Fitting a helical minibinder to a DUF1569 domain-containing protein

A surface built largely from loops offers a binder a mixed chemical problem. At this site on a DUF1569 domain-containing protein from Bacteroidota, aromatic rings, prolines and aliphatic side chains lie among charges and backbone polar groups. Covering the nonpolar parts is generally favorable, but any polar group stripped of water along the way needs a new partner.

Target sequence: MENKLAFLKDQFVPLLQQIPSDTLPHWGKMTLQQMAEHFSDYVRIASGKTIVRELVTPADQLPRAQAFLQSDKPFKENTPNPLMPEVPAPVRHRTIGAAFAELQEELDDFVHRFEANPHLLTLNPFFGELNYQMNVQLLYKHAVHHLRQFGVTVA

Starting binder, 63 residues in three helices: MTIEEQIEWYIANLDNFSLEQMFTAVQQLAYFRRQAEKAGGNEKLEGLVEKMNRKIKEVMRRR

Here is the predicted structure of the unmutated complex.
Amino acid sequence: MENKLAFLKDQFVPLLQQIPSDTLPHWGKMTLQQMAEHFSDYVRIASGKTIVRELVTPADQLPRAQAFLQSDKPFKENTPNPLMPEVPAPVRHRTIGAAFAELQEELDDFVHRFEANPHLLTLNPFFGELNYQMNVQLLYKHAVHHLRQFGVTVA
Amino acid sequence: MTIEEQIEWYIANLDNFSLEQMFTAVQQLAYFRRQAEKAGGNEKLEGLVEKMNRKIKEVMRRR
Repeated sequence: MENKLAFLKDQFVPLLQQIPSDTLPHWGKMTLQQMAEHFSDYVRIASGKTIVRELVTPADQLPRAQAFLQSDKPFKENTPNPLMPEVPAPVRHRTIGAAFAELQEELDDFVHRFEANPHLLTLNPFFGELNYQMNVQLLYKHAVHHLRQFGVTVA
Repeated sequence: MTIEEQIEWYIANLDNFSLEQMFTAVQQLAYFRRQAEKAGGNEKLEGLVEKMNRKIKEVMRRR
């Protein structure tokens, strides 16, 4: 957990800032700014600022979903096939710099919320109730996935 | 592709989704639900959203 948390806190947004703002994704239809704002939405769910109202995954399938989350398996690059429709949400910020600033703020708030309440559980509509370690794992998988989407490999 | 057509695509193709692809489908369902709420009173769109939700649950139970 510690290395992944440090990556999210201190390295992820600086790496995004090094990517030219007009870089095209290797898959999918998001611009870099749309991805950054999409990631802020992931972080708000993880921190509990966004309240999820329904668990979609059936209860008897949660252990399998959580086992994937705990594994080292990455998210797949082209999911589920090239014809799968994607509808990126419109950007909220006038500049990509403001989108990156929001993302860093949400990551800082995520850490502060869990440090203030180490037993906090936050509901994910697919993975169920997640503790701090599981939320860090999920955000890390997303960060690596989206960095690869924009041509950045994380060792 | 309209939102209705996108939902119909998911309903038709979910049987072949992996676990990771189901996670993506759940994220897309959340987006479609927000669009249905903004539209307000669009019974066809609301019905498609709920049909997709049921289909996701059915497919996941078979895994």

The structures here are predicted, and every outcome is computed from their interfaces rather than measured. Each variant carries one or more binder mutations and is compared with the parent, the best design up to that point.

The first variant is N13R/R34S/M60L. Binder Asn13 and Arg34 have no steady partners, while Met60 in helix 3 rests against target Thr57, Pro58, Gln61 and Phe126. The predicted effect is negative. The model cannot place this variant reliably, so contacts offer no explanation and no single mutation can be blamed.

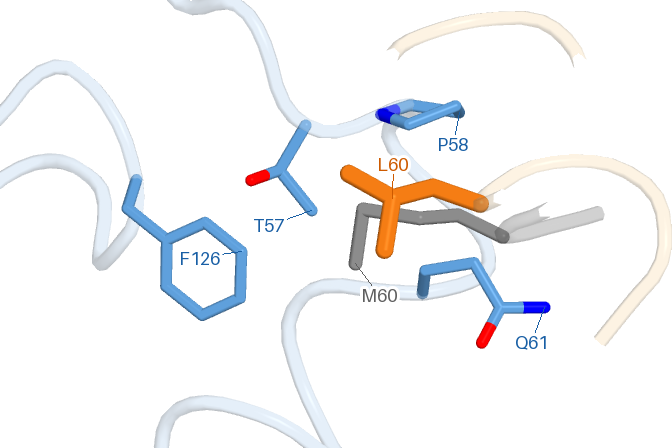
M60L beside target Thr57, Pro58, Gln61 and Phe126, with the old side chain gray, the new one orange and target residues blue. Throughout, dashed lines are the polar contacts of just the one model drawn; the discussion ignores those that don't recur across predictions.

F23Y adds a hydroxyl to a helix 2 ring that sits among target Phe75, Phe126, Phe127 and His142. The variant scores far above the parent and replaces it. Tyr23 keeps those neighbors and forms a hydrogen bond to His142. Satisfying a polar group within an aromatic pocket probably explains the gain, which comes even though binder Gln21 loses touch with target Pro80.

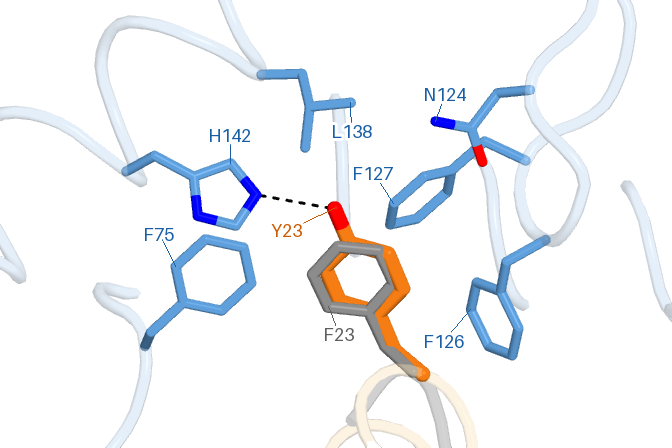
F23Y among target Phe75, Phe126, Phe127 and His142.

E20Y replaces a helix 2 glutamate that lies against target Phe75 and Lys76 and hydrogen-bonds to the Lys76 backbone. It is predicted to be severely damaging. Tyr20 retains only Phe75, suggesting that the cost lies in giving up Lys76 with nothing in return.

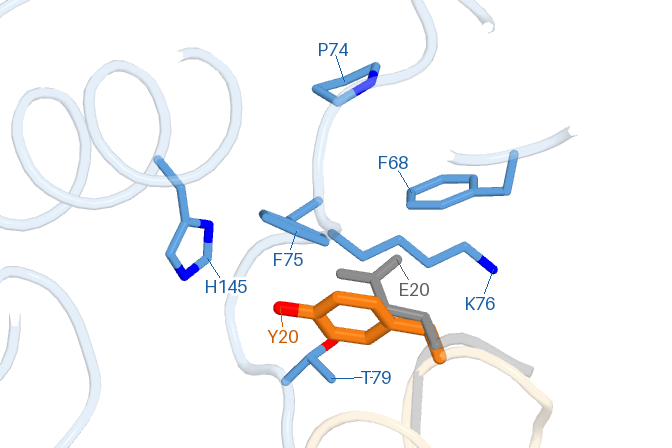
E20Y near target Phe68, Phe75 and Lys76.

In helix 3, N53K changes an asparagine that hydrogen-bonds to target Glu54. The mutation is predicted to boost binding and is carried forward. Lys53 lies along Glu54 and forms a salt bridge with it, while binder Arg33 loses its own. The lysine appears to be the better-placed partner for this carboxylate.

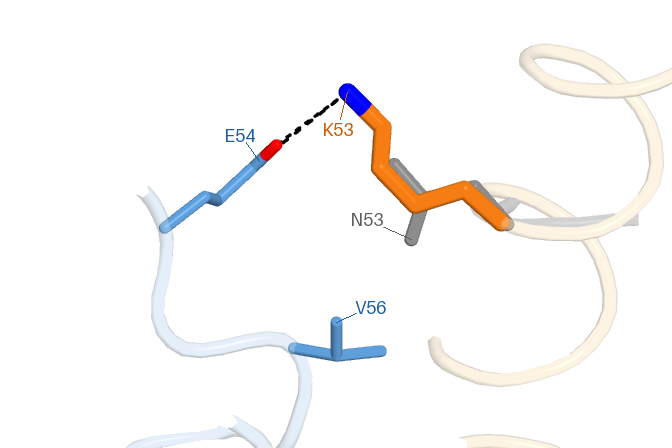
N53K with target Glu54 and Val56.

Y23M puts a flexible thioether in place of the tyrosine that fills the aromatic pocket and bonds to target His142. By the model, this variant is far less likely to bind. Met23 still meets the phenylalanines but loses His142 entirely, so hydrophobicity alone seems insufficient here.

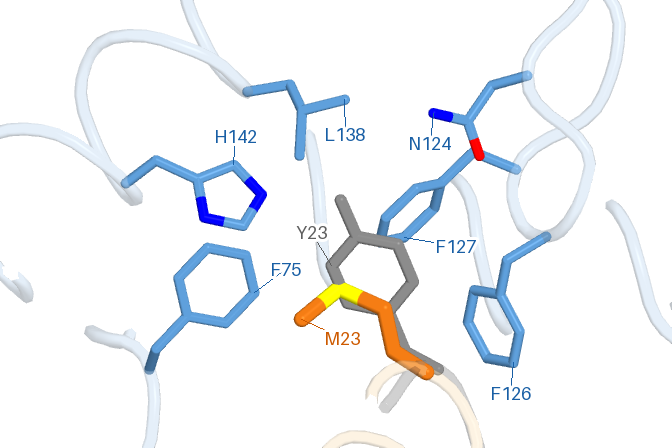
Y23M among target Phe75, Phe126, Phe127 and His142.

E20F exchanges the glutamate beside target Phe75 and Lys76 for a plain aromatic ring. It scores about level with the parent and is not kept. The binder shifts: Phe20 reaches target Phe75, His142, His145 and His146, while binder Trp9 leaves target Asn81 and Leu83. New packing may offset the lost backbone bond, a compensation that tyrosine does not find.

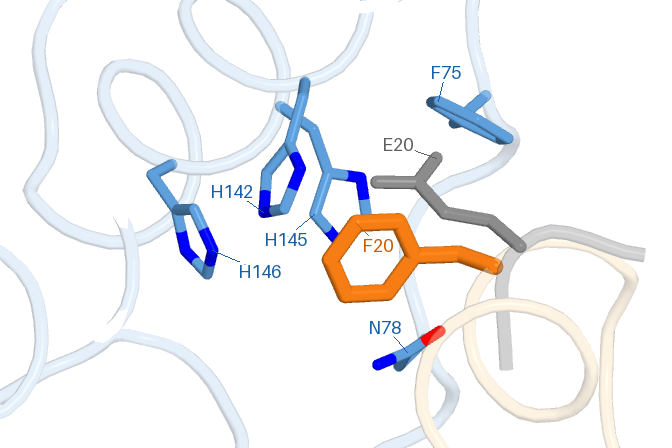
E20F near target Phe75, His142, His145 and His146, with the old binder laid onto the new pose.

Q6M/F17I/Q27F alters three separate spots. Binder Gln6 touches target Pro85 and Val87, binder Phe17 touches target Met84, and binder Gln27 grazes target His38, Tyr42 and His142. The predicted effect is strongly negative. Met6 keeps its neighbors, Ile17 loses Met84, and Phe27 settles against Tyr42. Either lost packing at position 17 or added bulk at 27 could be responsible.

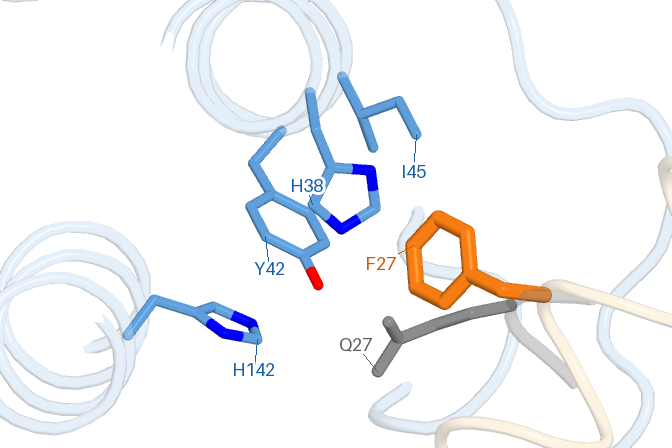
Q27F beside target His38, Tyr42 and His142.

R34Q removes a charge from a helix 2 position that makes no lasting contact with the target. It is predicted to be tolerated, with no gain, and the parent stays. Gln34 also finds no partner, as expected of a position outside the interface.

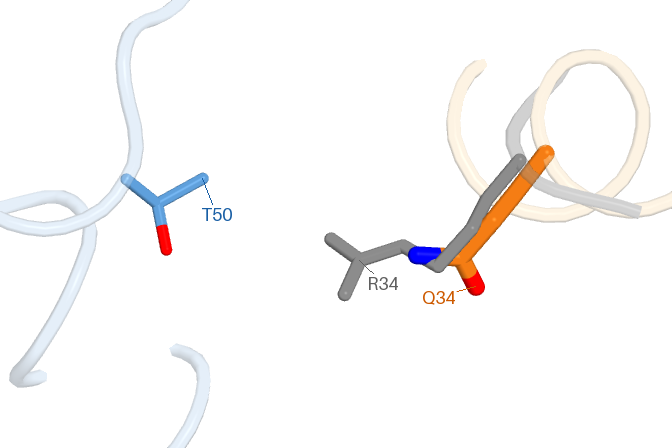
R34Q with target Thr50.

E20D shortens the acid next to target Phe75 and Lys76 by one methylene. The variant scores below the parent. Asp20 preserves the backbone hydrogen bond but no longer packs against either residue, which suggests that the length of glutamate matters along with its carboxylate.

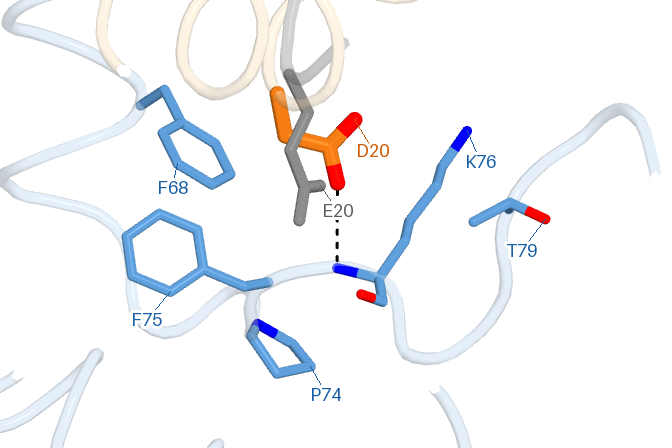
E20D near target Pro74, Phe75 and Lys76.

T24S/Q27S/R61T trims three side chains. Binder Thr24 skims target Met84, binder Gln27 skims target His38, Tyr42 and His142, and binder Arg61 leans on target Pro58. Together the mutations are predicted to diminish binding. Neither serine holds a contact and Thr61 only brushes Pro58, so several small losses may add up.

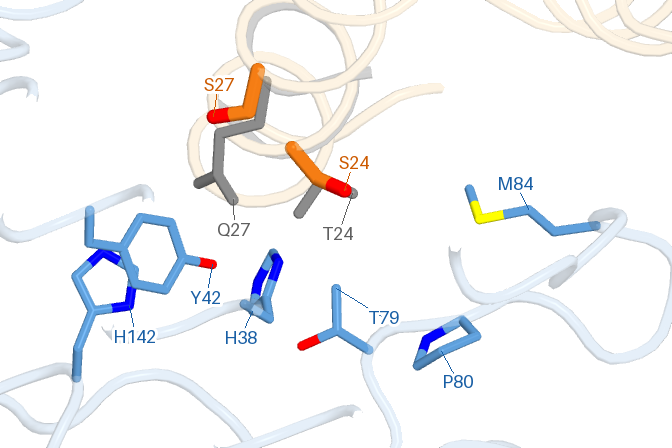
Q27S and T24S near target His38, Tyr42, Met84 and His142.

Q6M now appears alone, at the helix 1 position against target Pro85 and Val87. Its predicted effect is neutral, and Gln6 is retained. Methionine covers the same residues. The large loss with Q6M/F17I/Q27F therefore probably arises from the other two mutations, singly or in combination.

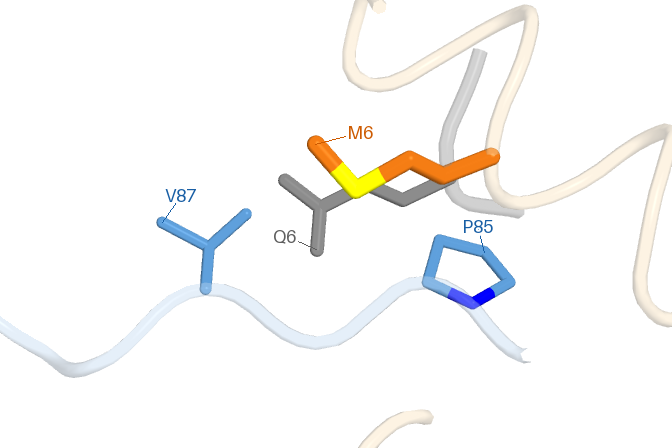
Q6M beside target Pro85 and Val87.

W9Y shrinks a helix 1 ring that spans target Asn81, Leu83, Met84 and Pro85. The model rates this variant less likely to bind. Tyr9 reaches only Leu83 and Met84, so the broader indole seems better suited to covering this loop.

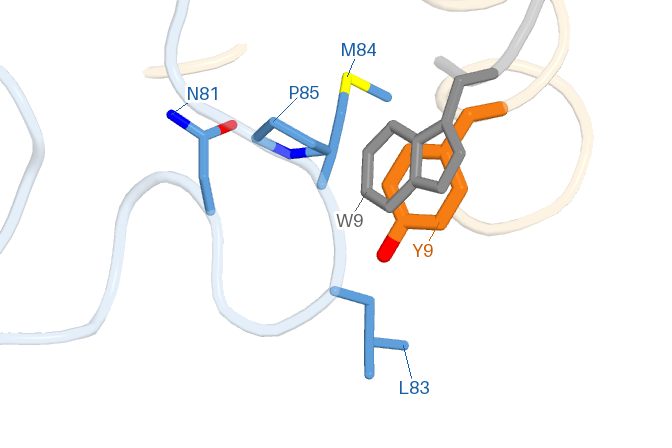
W9Y along target Asn81, Leu83, Met84 and Pro85.

E20R reverses the charge of the residue that contacts target Phe75 and the Lys76 backbone. It scores far below the parent. No dependable bound structure emerges, but arginine's side chain cannot accept a hydrogen bond as glutamate's does, and it might also be repelled by Lys76.

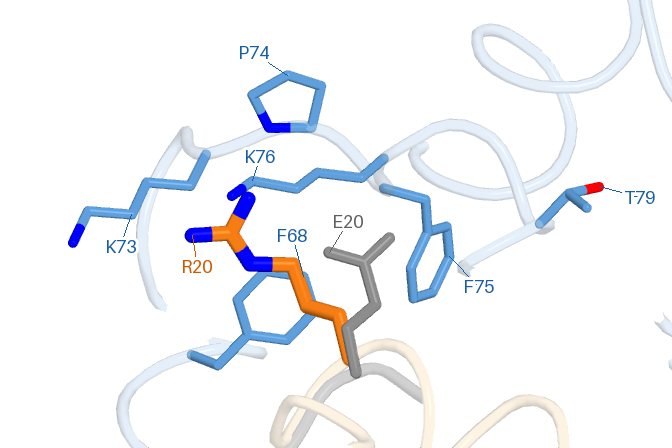
E20R near target Lys73, Phe75 and Lys76.

In L19F/R33Q/R63M, the old leucine contacts target Arg64 and Phe126, binder Arg33 just reaches target Glu54, and binder Arg63 sits near the like charge of Arg64. The combination is predicted to be advantageous and becomes the parent. Phe19 adds target Gln61 and Ala65 to its contacts, Gln33 has no steady partner, and Met63 lightly touches Gln61 and Arg64. The backbone of binder Met60 also gains a hydrogen bond to Gln61. Wider packing and relief of repulsion are both plausible causes, but this variant does not separate them.

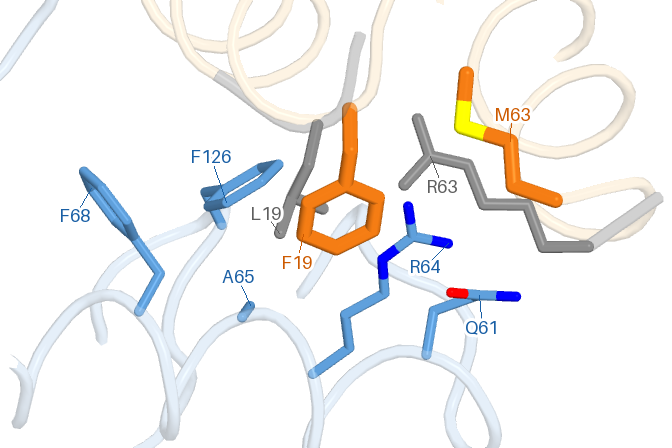
L19F and R63M with target Gln61, Arg64, Ala65 and Phe126.

F19D substitutes an acid for the ring lying among target Gln61, Arg64, Ala65 and Phe126. It is predicted to diminish binding sharply. Asp19 forms a salt bridge with Arg64, but the ring's packing disappears and binder Met60 loses hold of Gln61. An ion pair apparently cannot repay the loss of so much buried surface.

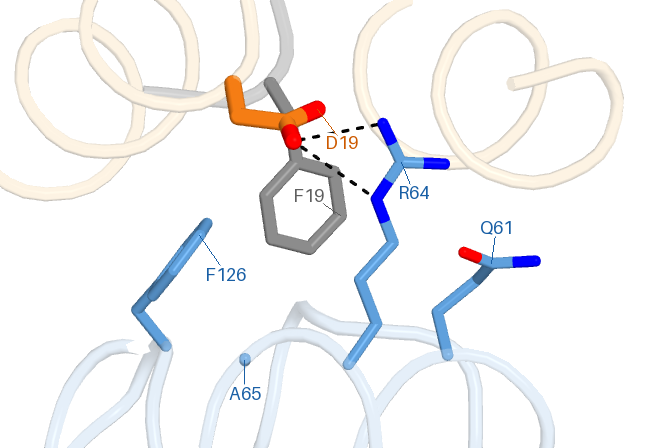
F19D among target Gln61, Arg64, Ala65 and Phe126.

V26L enlarges a helix 2 residue nestled against target Val56, Pro125 and Phe126. The predicted effect is negative. Leu26 keeps these neighbors, yet binder Leu29, Lys53 and Met60 lose packing against target Val56, Glu54 and Gln61, respectively. The extra carbon may wedge the surfaces apart.

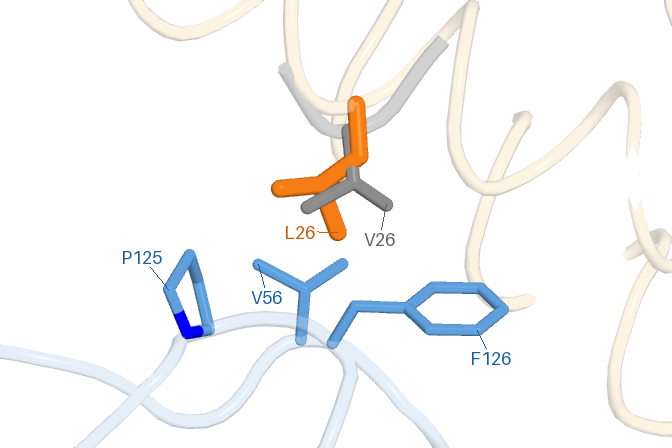
V26L beside target Val56, Pro125 and Phe126.

L29I/M60S/M63H changes the leucine on target Val56, the methionine across target Thr57, Pro58, Gln61 and Phe126, and the terminal residue near target Gln61 and Arg64. This set is predicted to be highly damaging. Ile29 leaves Val56, Ser60 keeps only Pro58, and His63 remains marginal. The contacts point toward positions 29 and 60, though neither is tested alone.

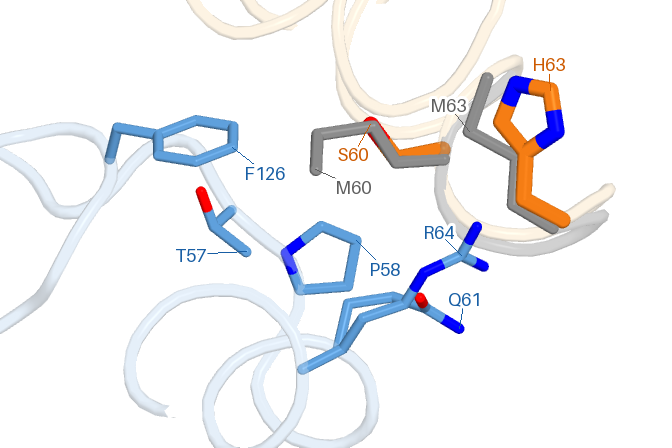
M60S and M63H near target Pro58, Gln61, Arg64 and Phe126.

F19Y/Y23F/M63R adds a hydroxyl to the ring beside target Ala65, removes the one bonded to target His142, and restores a positive charge near target Arg64. The variant scores far below the parent. Tyr19 bonds to the Ala65 backbone but loses target Gln61, Phe23 lacks the His142 bond, and binder Glu20 loses its bond to target Lys76. The result agrees with the earlier gain from F23Y, although all three mutations may contribute.

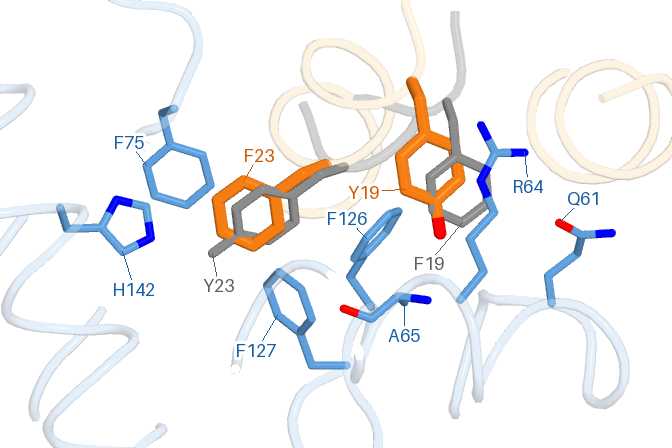
Y23F and F19Y with target Arg64, Ala65, Phe126 and His142.

M63Q places an amide at the terminal position, where methionine grazes target Gln61 and Arg64. Binding is less likely by the model, and Met63 stays. Gln63 makes a backbone hydrogen bond to Arg64, but binder Glu20 and Met60 lose packing against target Phe75 and Gln61, respectively. Since both side chains are neutral, avoiding repulsion seems to be only part of this position's role.

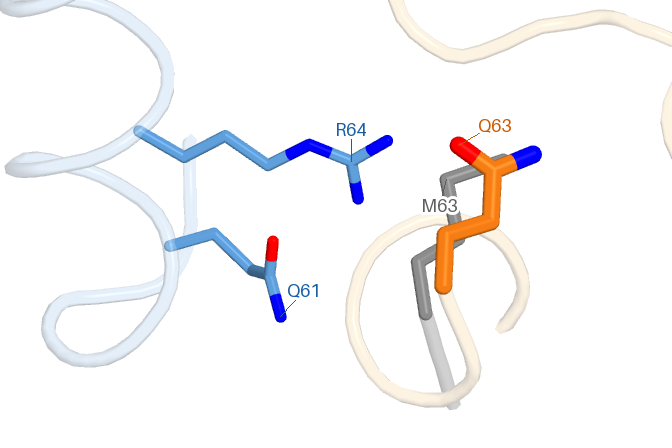
M63Q beside target Gln61 and Arg64.

The best design carries L19F/F23Y/R33Q/N53K/R63M. It scores far above the starting binder, and its interface is predicted with confidence.

Final sequence: MTIEEQIEWYIANLDNFSFEQMYTAVQQLAYFQRQAEKAGGNEKLEGLVEKMKRKIKEVMRRM

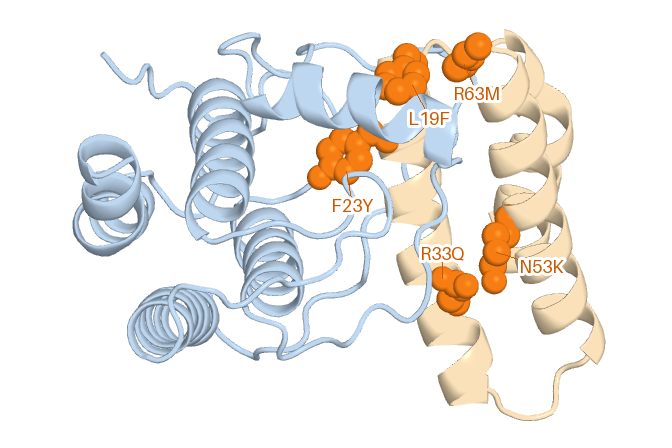
The final complex, with the target pale blue, the binder pale orange and side chains that differ from the start as orange spheres.

The predictions favor a binder centered on helix 2. Its Tyr23 supplies both a ring for the target's aromatic pocket and a hydroxyl for target His142. Binder Phe19 covers the patch around target Arg64 and Ala65, and position 26 suits valine better than the larger leucine. At position 20, glutamate combines packing with a bond to the target's Lys76 backbone, and among the alternatives tried only phenylalanine matches it, in a shifted pose.

On the flanks, the model prefers a broad binder Trp9 over the loop around target Met84, a positive Lys53 facing target Glu54, and methionine over glutamine at binder position 63. Binder Leu29 and Met60 also appear worth keeping, on evidence from combined mutations, while positions 6 and 34 accept the single changes tried. The predictions argue against shortening side chains that pack, against arginine at position 20, and against accepting a new salt bridge or hydrogen bond at the price of existing packing.